Researcher: The target is a bacterial transcriptional regulator of the Cro/CI family, possibly just one domain of it: MTPEQALEKAILLAGGTSALSRCLGISSQAISQWSVVPAVRVNAVVKATGGKVKANQLRPDVFGAHSAA

The starting binder is a nanobody, numbered sequentially rather than by an antibody scheme: EVQLVESGGGLVQPGGSLRLSCAASGFTGRILETYWVRQAPGKGLEWVATINESNGDIYYVDSVKGRFTISRDNAKKSLYLQMNSLRAEDTAVYYCARVDRVYDSSTGRPRSRFYRGQGTLVTVSS

The two are predicted to dock like this:
Amino acid sequence: MTPEQALEKAILLAGGTSALSRCLGISSQAISQWSVVPAVRVNAVVKATGGKVKANQLRPDVFGAHSAA
Amino acid sequence: EVQLVESGGGLVQPGGSLRLSCAASGFTGRILETYWVRQAPGKGLEWVATINESNGDIYYVDSVKGRFTISRDNAKKSLYLQMNSLRAEDTAVYYCARVDRVYDSSTGRPRSRFYRGQGTLVTVSS
């Protein structure tokens, strides 16, 4: 699953862009401009999905298993 | 060609300061974020600080707030991290990184391209 697909799944699981924006306390316009979750928002997005989308799926460049090599 | 080149790492005593620099060249995409991540010995990557390029907002991980300052110089295409009041737990390889937005014309969907430099070692030890 690509980081872009992980974002799409997280939006779906949160109940849409508006629902995710309320969980994060930012505008839905800000979320609609994302192609991937910003690094600062990853943990809040994980929480908004109930942990069903993981940090290393959203931003593998920051949290990914390849960084643990 | 695309390059991110970090510099400014070294050995410093606790309570000391260092300024890291990152020179960016060869980029043509739309920048989304420019940021620092670090990797302590034997640990995974930790995000440290970000500039959100869409609005200029700056964010830090809680453990560095009040001690580190991220900045940039658009004329020099450089990113900086001023690190003050350094602690032993700040010892890590620091990477300059950025995320660009590109469009995949074959799918019509936005894609992201991730870039990370080679890193610069910061050692905080008495």

Where does it sit?

Modeller: On helices and adjoining loops around target P3, V40 and V62. All structures and binding outcomes here are computed predictions, not experimental measurements. Binder E33 makes a salt bridge with target R59, while the framework's V37, L45 and W47 cover nonpolar target residues.

Researcher: Take E53D/S54D, in CDR2, where neither original residue keeps steady contact with the target. Would it hurt the binder's grip?

Modeller: No, predicted binding holds steady, and the parent sequence stays. The mutant has no reliable pose, but these positions probably contribute little.

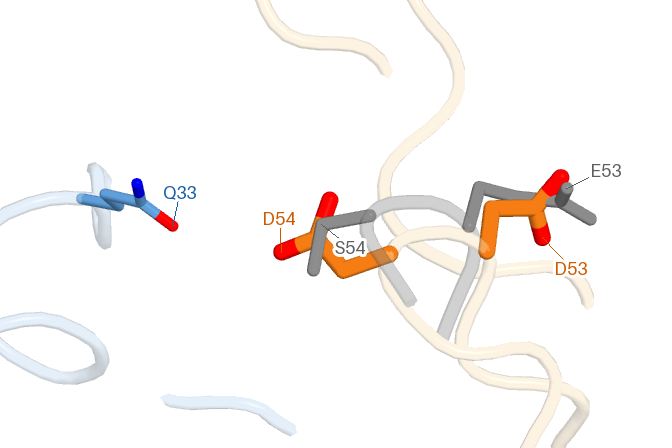
Binder E53D/S54D is shown with target Q33, with old side chains gray, new ones orange and target residues blue. The close-ups each come from a single predicted structure, whose polar contacts are dashed; a bond that most other predictions lack is treated as absent in the text.

Researcher: Y59K/F114P replaces binder Y59, which rests on target V40, and F114, which lies against target P3, R59 and D61. How does it stack up against the parent sequence?

Modeller: Behind it in predicted binding, so it is dropped. Its pose is uncertain, and losing either aromatic contact could be responsible.

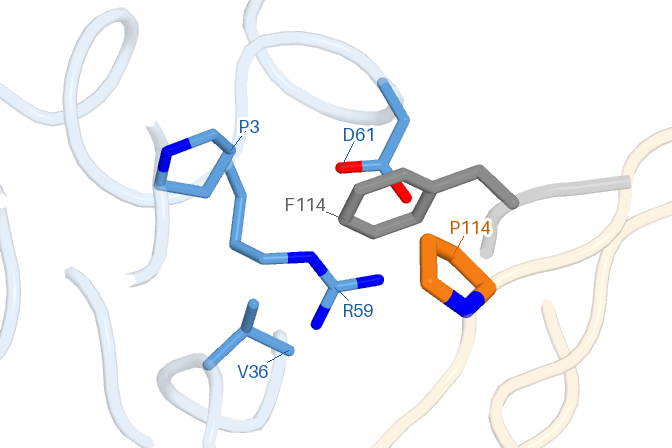
Binder F114P is shown with target P3, V36, R59 and D61.

Researcher: Besides its salt bridge, binder E33 touches target P38 and hydrogen-bonds to the A39 backbone. Binder S112 hydrogen-bonds to target S35 and, through its backbone, E4. What is your verdict on E33T/S112W?

Modeller: Unfavourable; predicted binding goes down. No dependable pose emerges. Threonine cannot keep the salt bridge, and tryptophan may be too bulky.

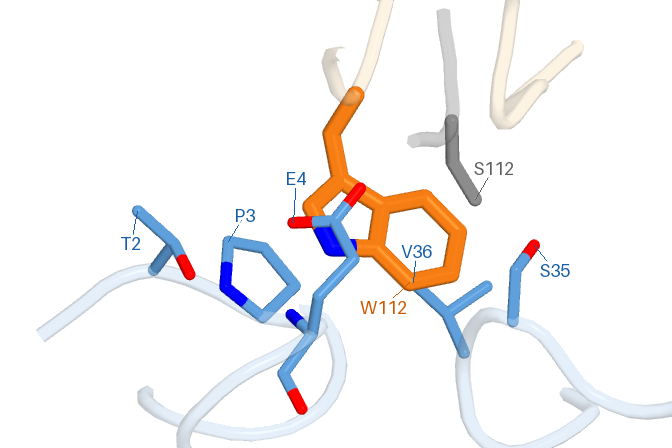
Binder S112W is laid onto the parent's pose beside target T2, P3, E4, S35 and V36.

Researcher: Would E33F/S112K, replacing the same two polar residues, be a step backward?

Modeller: Yes, modelled binding worsens. The new contacts are unclear, but both mutants lose the acid facing target R59, a plausible shared cause.

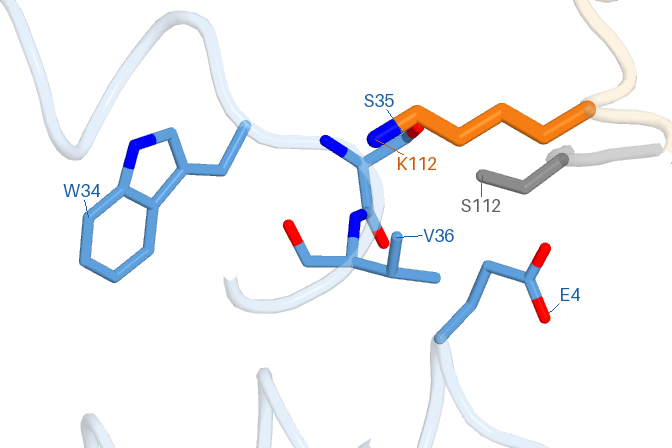
Binder S112K is laid onto the parent's pose beside target E4, W34, S35 and V36.

Researcher: E33S/F114L changes two binder residues that both meet target R59. Would it hurt the grip?

Modeller: Yes, it is expected to weaken binding. Without a trustworthy pose, I can only suspect the missing charge, the missing ring or both.

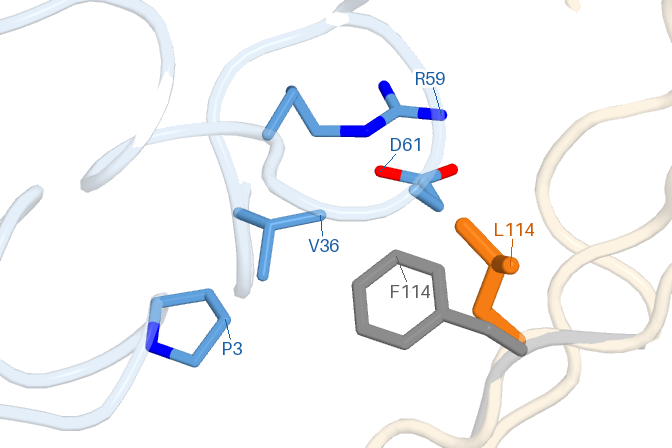
Binder F114L is laid onto the parent's pose beside target P3, V36, R59 and D61.

Researcher: Binder T50 only grazes target A39, while S112 bonds to target E4 and S35. How does T50I/S112E compare with the parent sequence?

Modeller: It is predicted to fall behind. Its placement is unresolved, though the new glutamate might repel target E4, and isoleucine could also fit poorly.

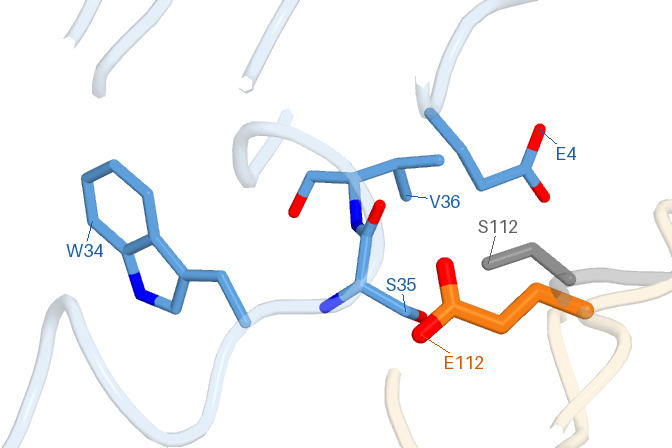
Binder S112E is laid onto the parent's pose beside target E4, W34, S35 and V36.

Researcher: In CDR3, R101 brushes target Q33 and S35, and F114 covers target P3, R59 and D61. Your verdict on R101P/F114L?

Modeller: Unfavourable; computed binding drops, with no clear pose. Proline may distort the loop, although F114L now appears in two weaker mutants.

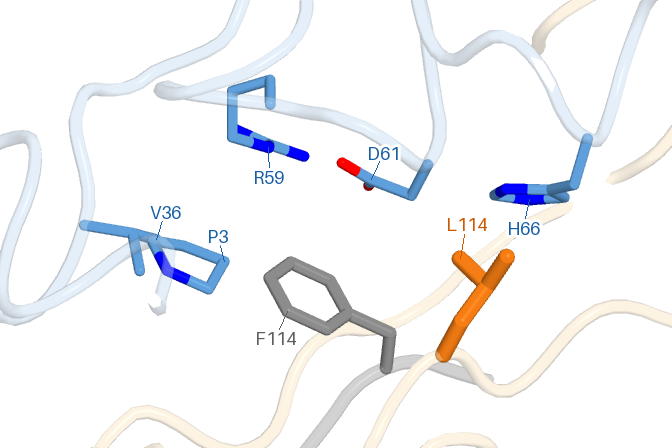
Binder F114L is laid onto the parent's pose beside target P3, V36, R59, D61 and H66.

Researcher: R101Y/S112L changes that lightly engaged arginine and the serine bonded to target E4 and S35. Is it a step backward?

Modeller: Yes, predicted binding worsens. The contacts cannot be placed, but either leucine or tyrosine may fit awkwardly near target S35.

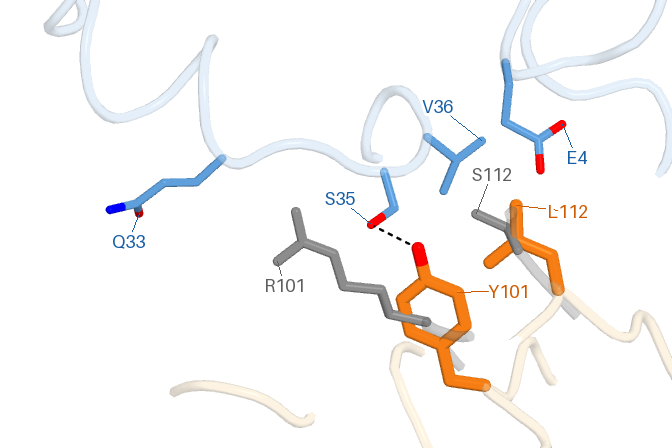
Binder R101Y/S112L is shown with target E4, Q33, S35 and V36.

Researcher: Binder Y59 leans on target V40, and binder R111 skims target E4. Would Y59R/R111I loosen the grip?

Modeller: Yes, the prediction is weaker binding, with no settled pose. Arginine may be a poor partner for nonpolar target V40, especially with target R41 nearby.

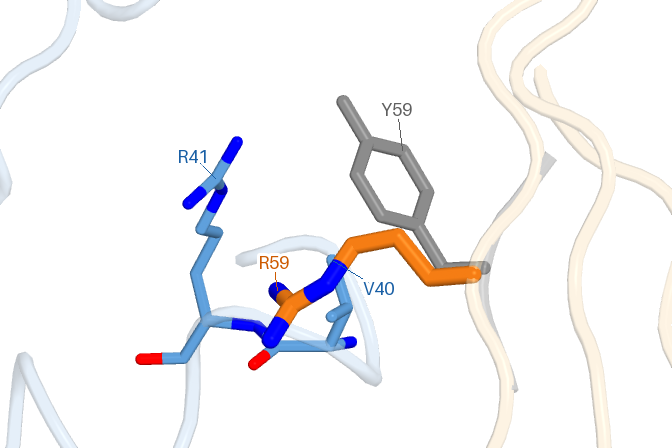
Binder Y59R is laid onto the parent's pose beside target V40 and R41.

Researcher: R101L/R111Y replaces the arginines that graze target Q33, S35 and E4. How does it stack up?

Modeller: Roughly level in predicted binding, so the parent sequence remains. Binder L101 just reaches target S35, and Y111 just reaches target E4. Neither charge seems essential.

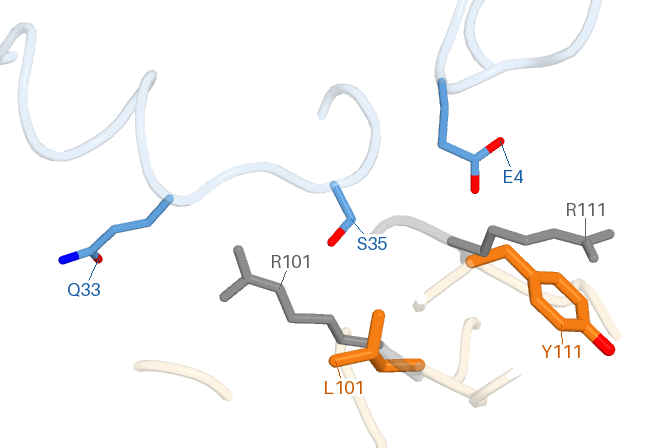
Binder R101L/R111Y is shown with target E4, Q33 and S35.

Researcher: Binder S54 has no lasting contact, and R111 only a faint one with target E4. What verdict would you give S54F/R111S?

Modeller: Neutral; predicted binding is flat, and neither mutation is kept. The pose is uncertain, but the result fits two peripheral positions.

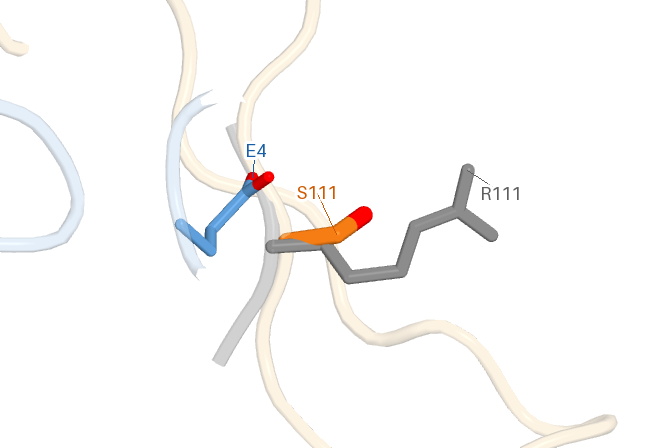
Binder R111S is shown with target E4.

Researcher: P110F/S112V changes a CDR3 proline with no steady contact and the serine bonded to target E4 and S35. Would that be a step backward?

Modeller: No, a predicted step forward, and it becomes the parent sequence. Binder V112 loses the bond to target S35 but keeps the backbone bond to E4 and nestles against E4 and V36. A compact, branched hydrophobe may fit where longer side chains do not. Binder F110 makes no steady contact, yet could contribute by reshaping the loop.

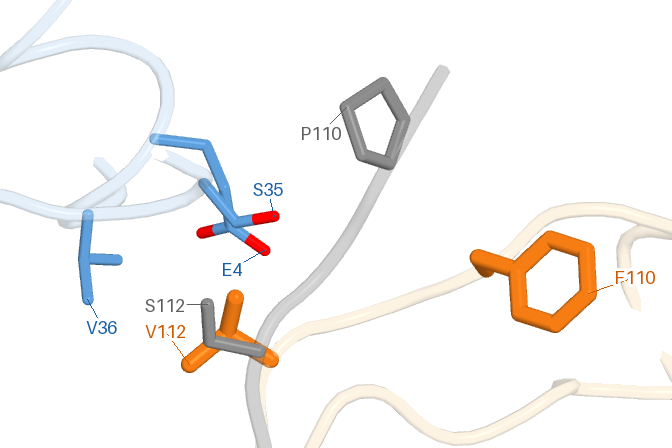
Binder P110F/S112V is shown with target E4, S35 and V36.

Researcher: Binder L32 brushes target S35, and Y59 sits on target V40. Would L32N/Y59E hurt this new parent's grip?

Modeller: Yes, it is expected to weaken binding, and no reliable pose appears. Mutants with either charge at binder position 59 have now lost ground, suggesting that target V40 prefers a nonpolar partner, though each carries another mutation.

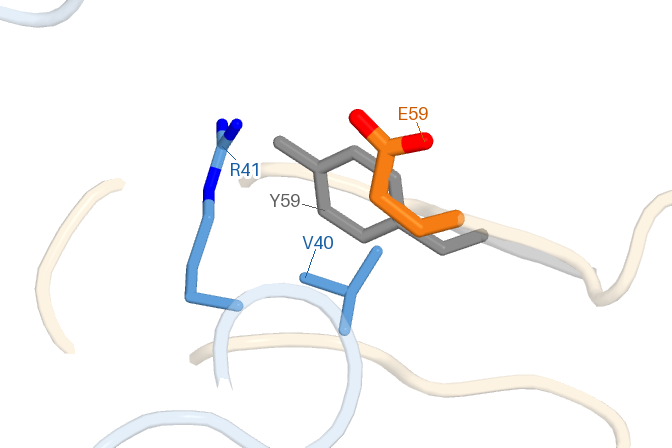
Binder Y59E is shown with target V40 and R41.

Researcher: Binder Y35 hydrogen-bonds to target D61 and touches V62, while binder F114 now lies against target P3, R59, P60 and D61. How does Y35S/F114R compare with the parent sequence?

Modeller: Ahead of it in predicted binding, so both mutations carry forward. Binder R114 still meets target P3 and D61 and adds a salt bridge with E4, while the new serine hardly reaches target V62. Binder E33 gains packing against target P38, and W47 against target F63, but binder V112 loses its hold on target E4. The charge pair may help, or removing tyrosine may let the framework settle closer.

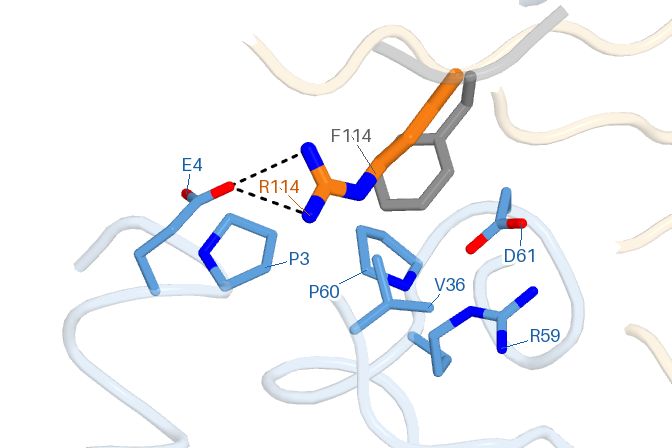
Binder F114R is shown with target P3, E4, V36, R59, P60 and D61.

Researcher: Binder Y59 contacts target V40, and binder A97 lightly touches target D61 and V62. Your verdict on Y59W/A97Y?

Modeller: Strongly unfavourable; computed binding falls a long way. There is no dependable pose. Tyrosine may not fit in alanine's small space, but this pair cannot separate that from the tryptophan's effect.

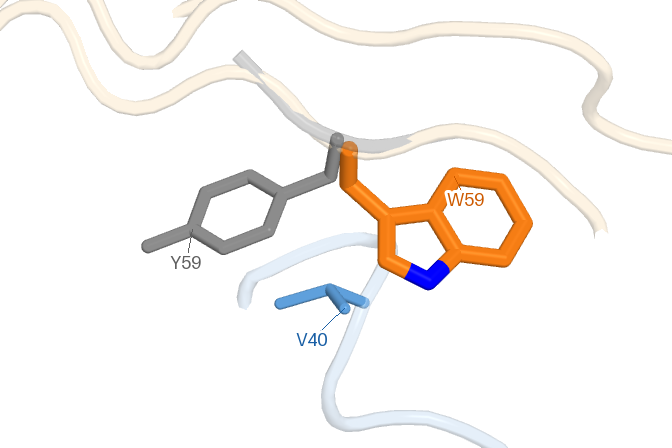
Binder Y59W is laid onto the parent's pose beside target V40.

Researcher: E33M/R114L replaces the binder residues that form salt bridges with target R59 and E4, respectively. Is that a step backward?

Modeller: Yes, predicted binding worsens greatly. The new contacts are unresolved, but losing both charge pairs at once is a plausible cause.

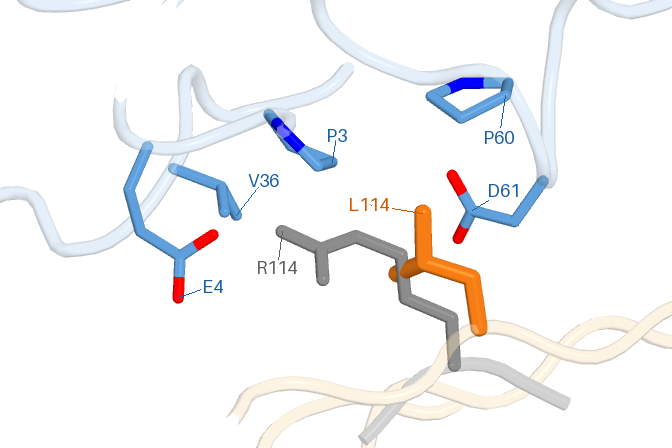
Binder R114L is shown with target P3, E4, V36, P60 and D61.

Researcher: Would E33I/R114N, at those same salt-bridging positions, hurt the grip?

Modeller: Yes, modelled binding weakens, and the binder sits differently. Its I33 lies against target P3 and D61. Its N114 touches target P60 and H66, hydrogen-bonds to the P60 and A65 backbones, and pairs backbone to backbone with S67. The shift suggests that one or both salt bridges help orient the parent.

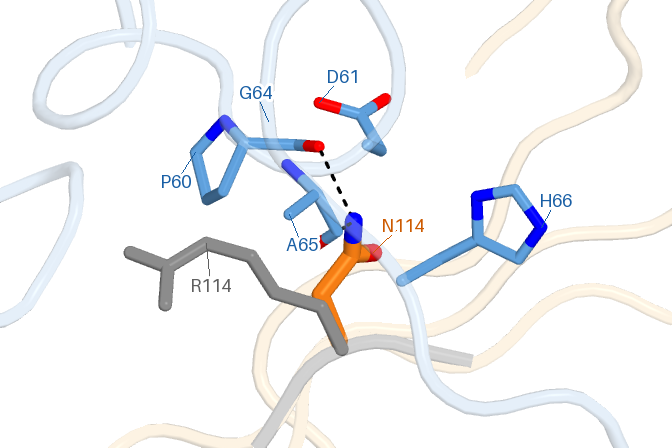
Binder R114N is shown with target P60, D61, G64, A65 and H66, with the old binder laid onto the new pose.

Researcher: Binder I31 has no steady contact, while R114 touches target P3 and D61 and pairs with E4. How does I31V/R114F stack up?

Modeller: Behind the parent sequence, by prediction. Binder V31 also lacks steady contact, F114 rests on target P3, P60 and D61, and binder V112 regains its backbone bond to target E4. These apparently fail to offset the lost salt bridge, although I31V could act indirectly.

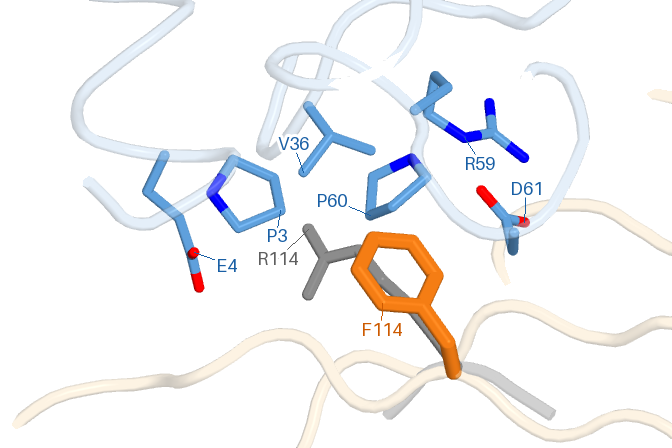
Binder R114F is shown with target P3, E4, V36, R59, P60 and D61.

Researcher: Y59W/R114P changes the tyrosine on target V40 and the arginine contacting target P3, E4 and D61. What is the verdict?

Modeller: Strongly favourable; predicted binding rises a long way, and both mutations are kept. Binder W59 covers target V40, and P114 fits against target P60 and D61. Binder A97 now presses on target D61, and V99 on target R59 and D61. Despite losing the salt bridge, proline may shape CDR3 for a closer fit, while tryptophan offers a broader nonpolar face. Both residues appeared earlier in weaker mutants, so context seems to matter, and neither earns sole credit.

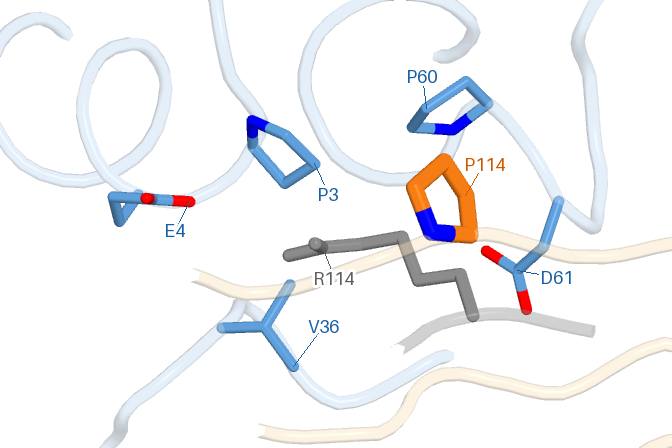
Binder R114P is shown with target P3, E4, V36, P60 and D61.

Researcher: Which design is best overall?

Modeller: That last mutant, which carries Y35S/Y59W/P110F/S112V/F114P relative to the start. It is predicted to bind far better, with a confidently modelled interface: EVQLVESGGGLVQPGGSLRLSCAASGFTGRILETSWVRQAPGKGLEWVATINESNGDIWYVDSVKGRFTISRDNAKKSLYLQMNSLRAEDTAVYYCARVDRVYDSSTGRFRVRPYRGQGTLVTVSS

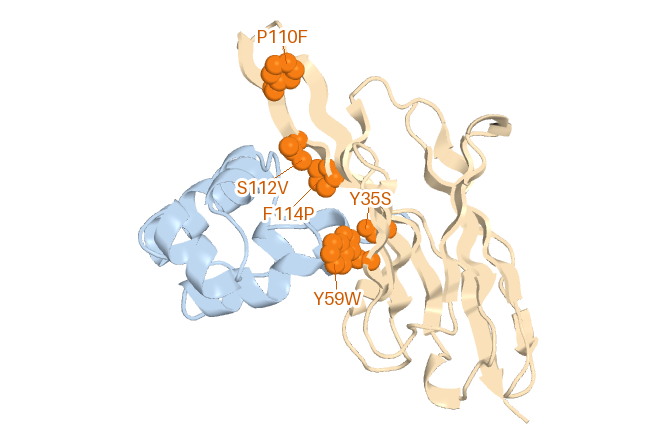
The final complex shows the target in pale blue and the binder in pale orange, with side chains that differ from the start as orange spheres.

Researcher: What does this target want from a binder?

Modeller: The predictions favour an acidic anchor beside close nonpolar packing. Binder E33 supplies the anchor, pairing with target R59 and bonding to the A39 backbone. Binder V37, L45 and W47 together cover target A39, V40, V62 and F63, and an aromatic residue at binder position 59, tryptophan in the best design, suits target V40.

In CDR3, they favour compact side chains: V112 against target P3, E4, S35 and V36, and binder A97, V99 and P114 around target R59, P60 and D61. Just beyond, binder R116 hydrogen-bonds to the backbone of target P60, D61 and G64. The best design also has a small serine at binder position 35, while positions 53, 54, 101 and 111 tolerate some changes without gain.

The predictions argue against replacing binder E33, putting a charge at 59, placing a long or bulky side chain at 112, or adding a large ring at 97. Because every mutant changes two positions, these preferences remain inferences.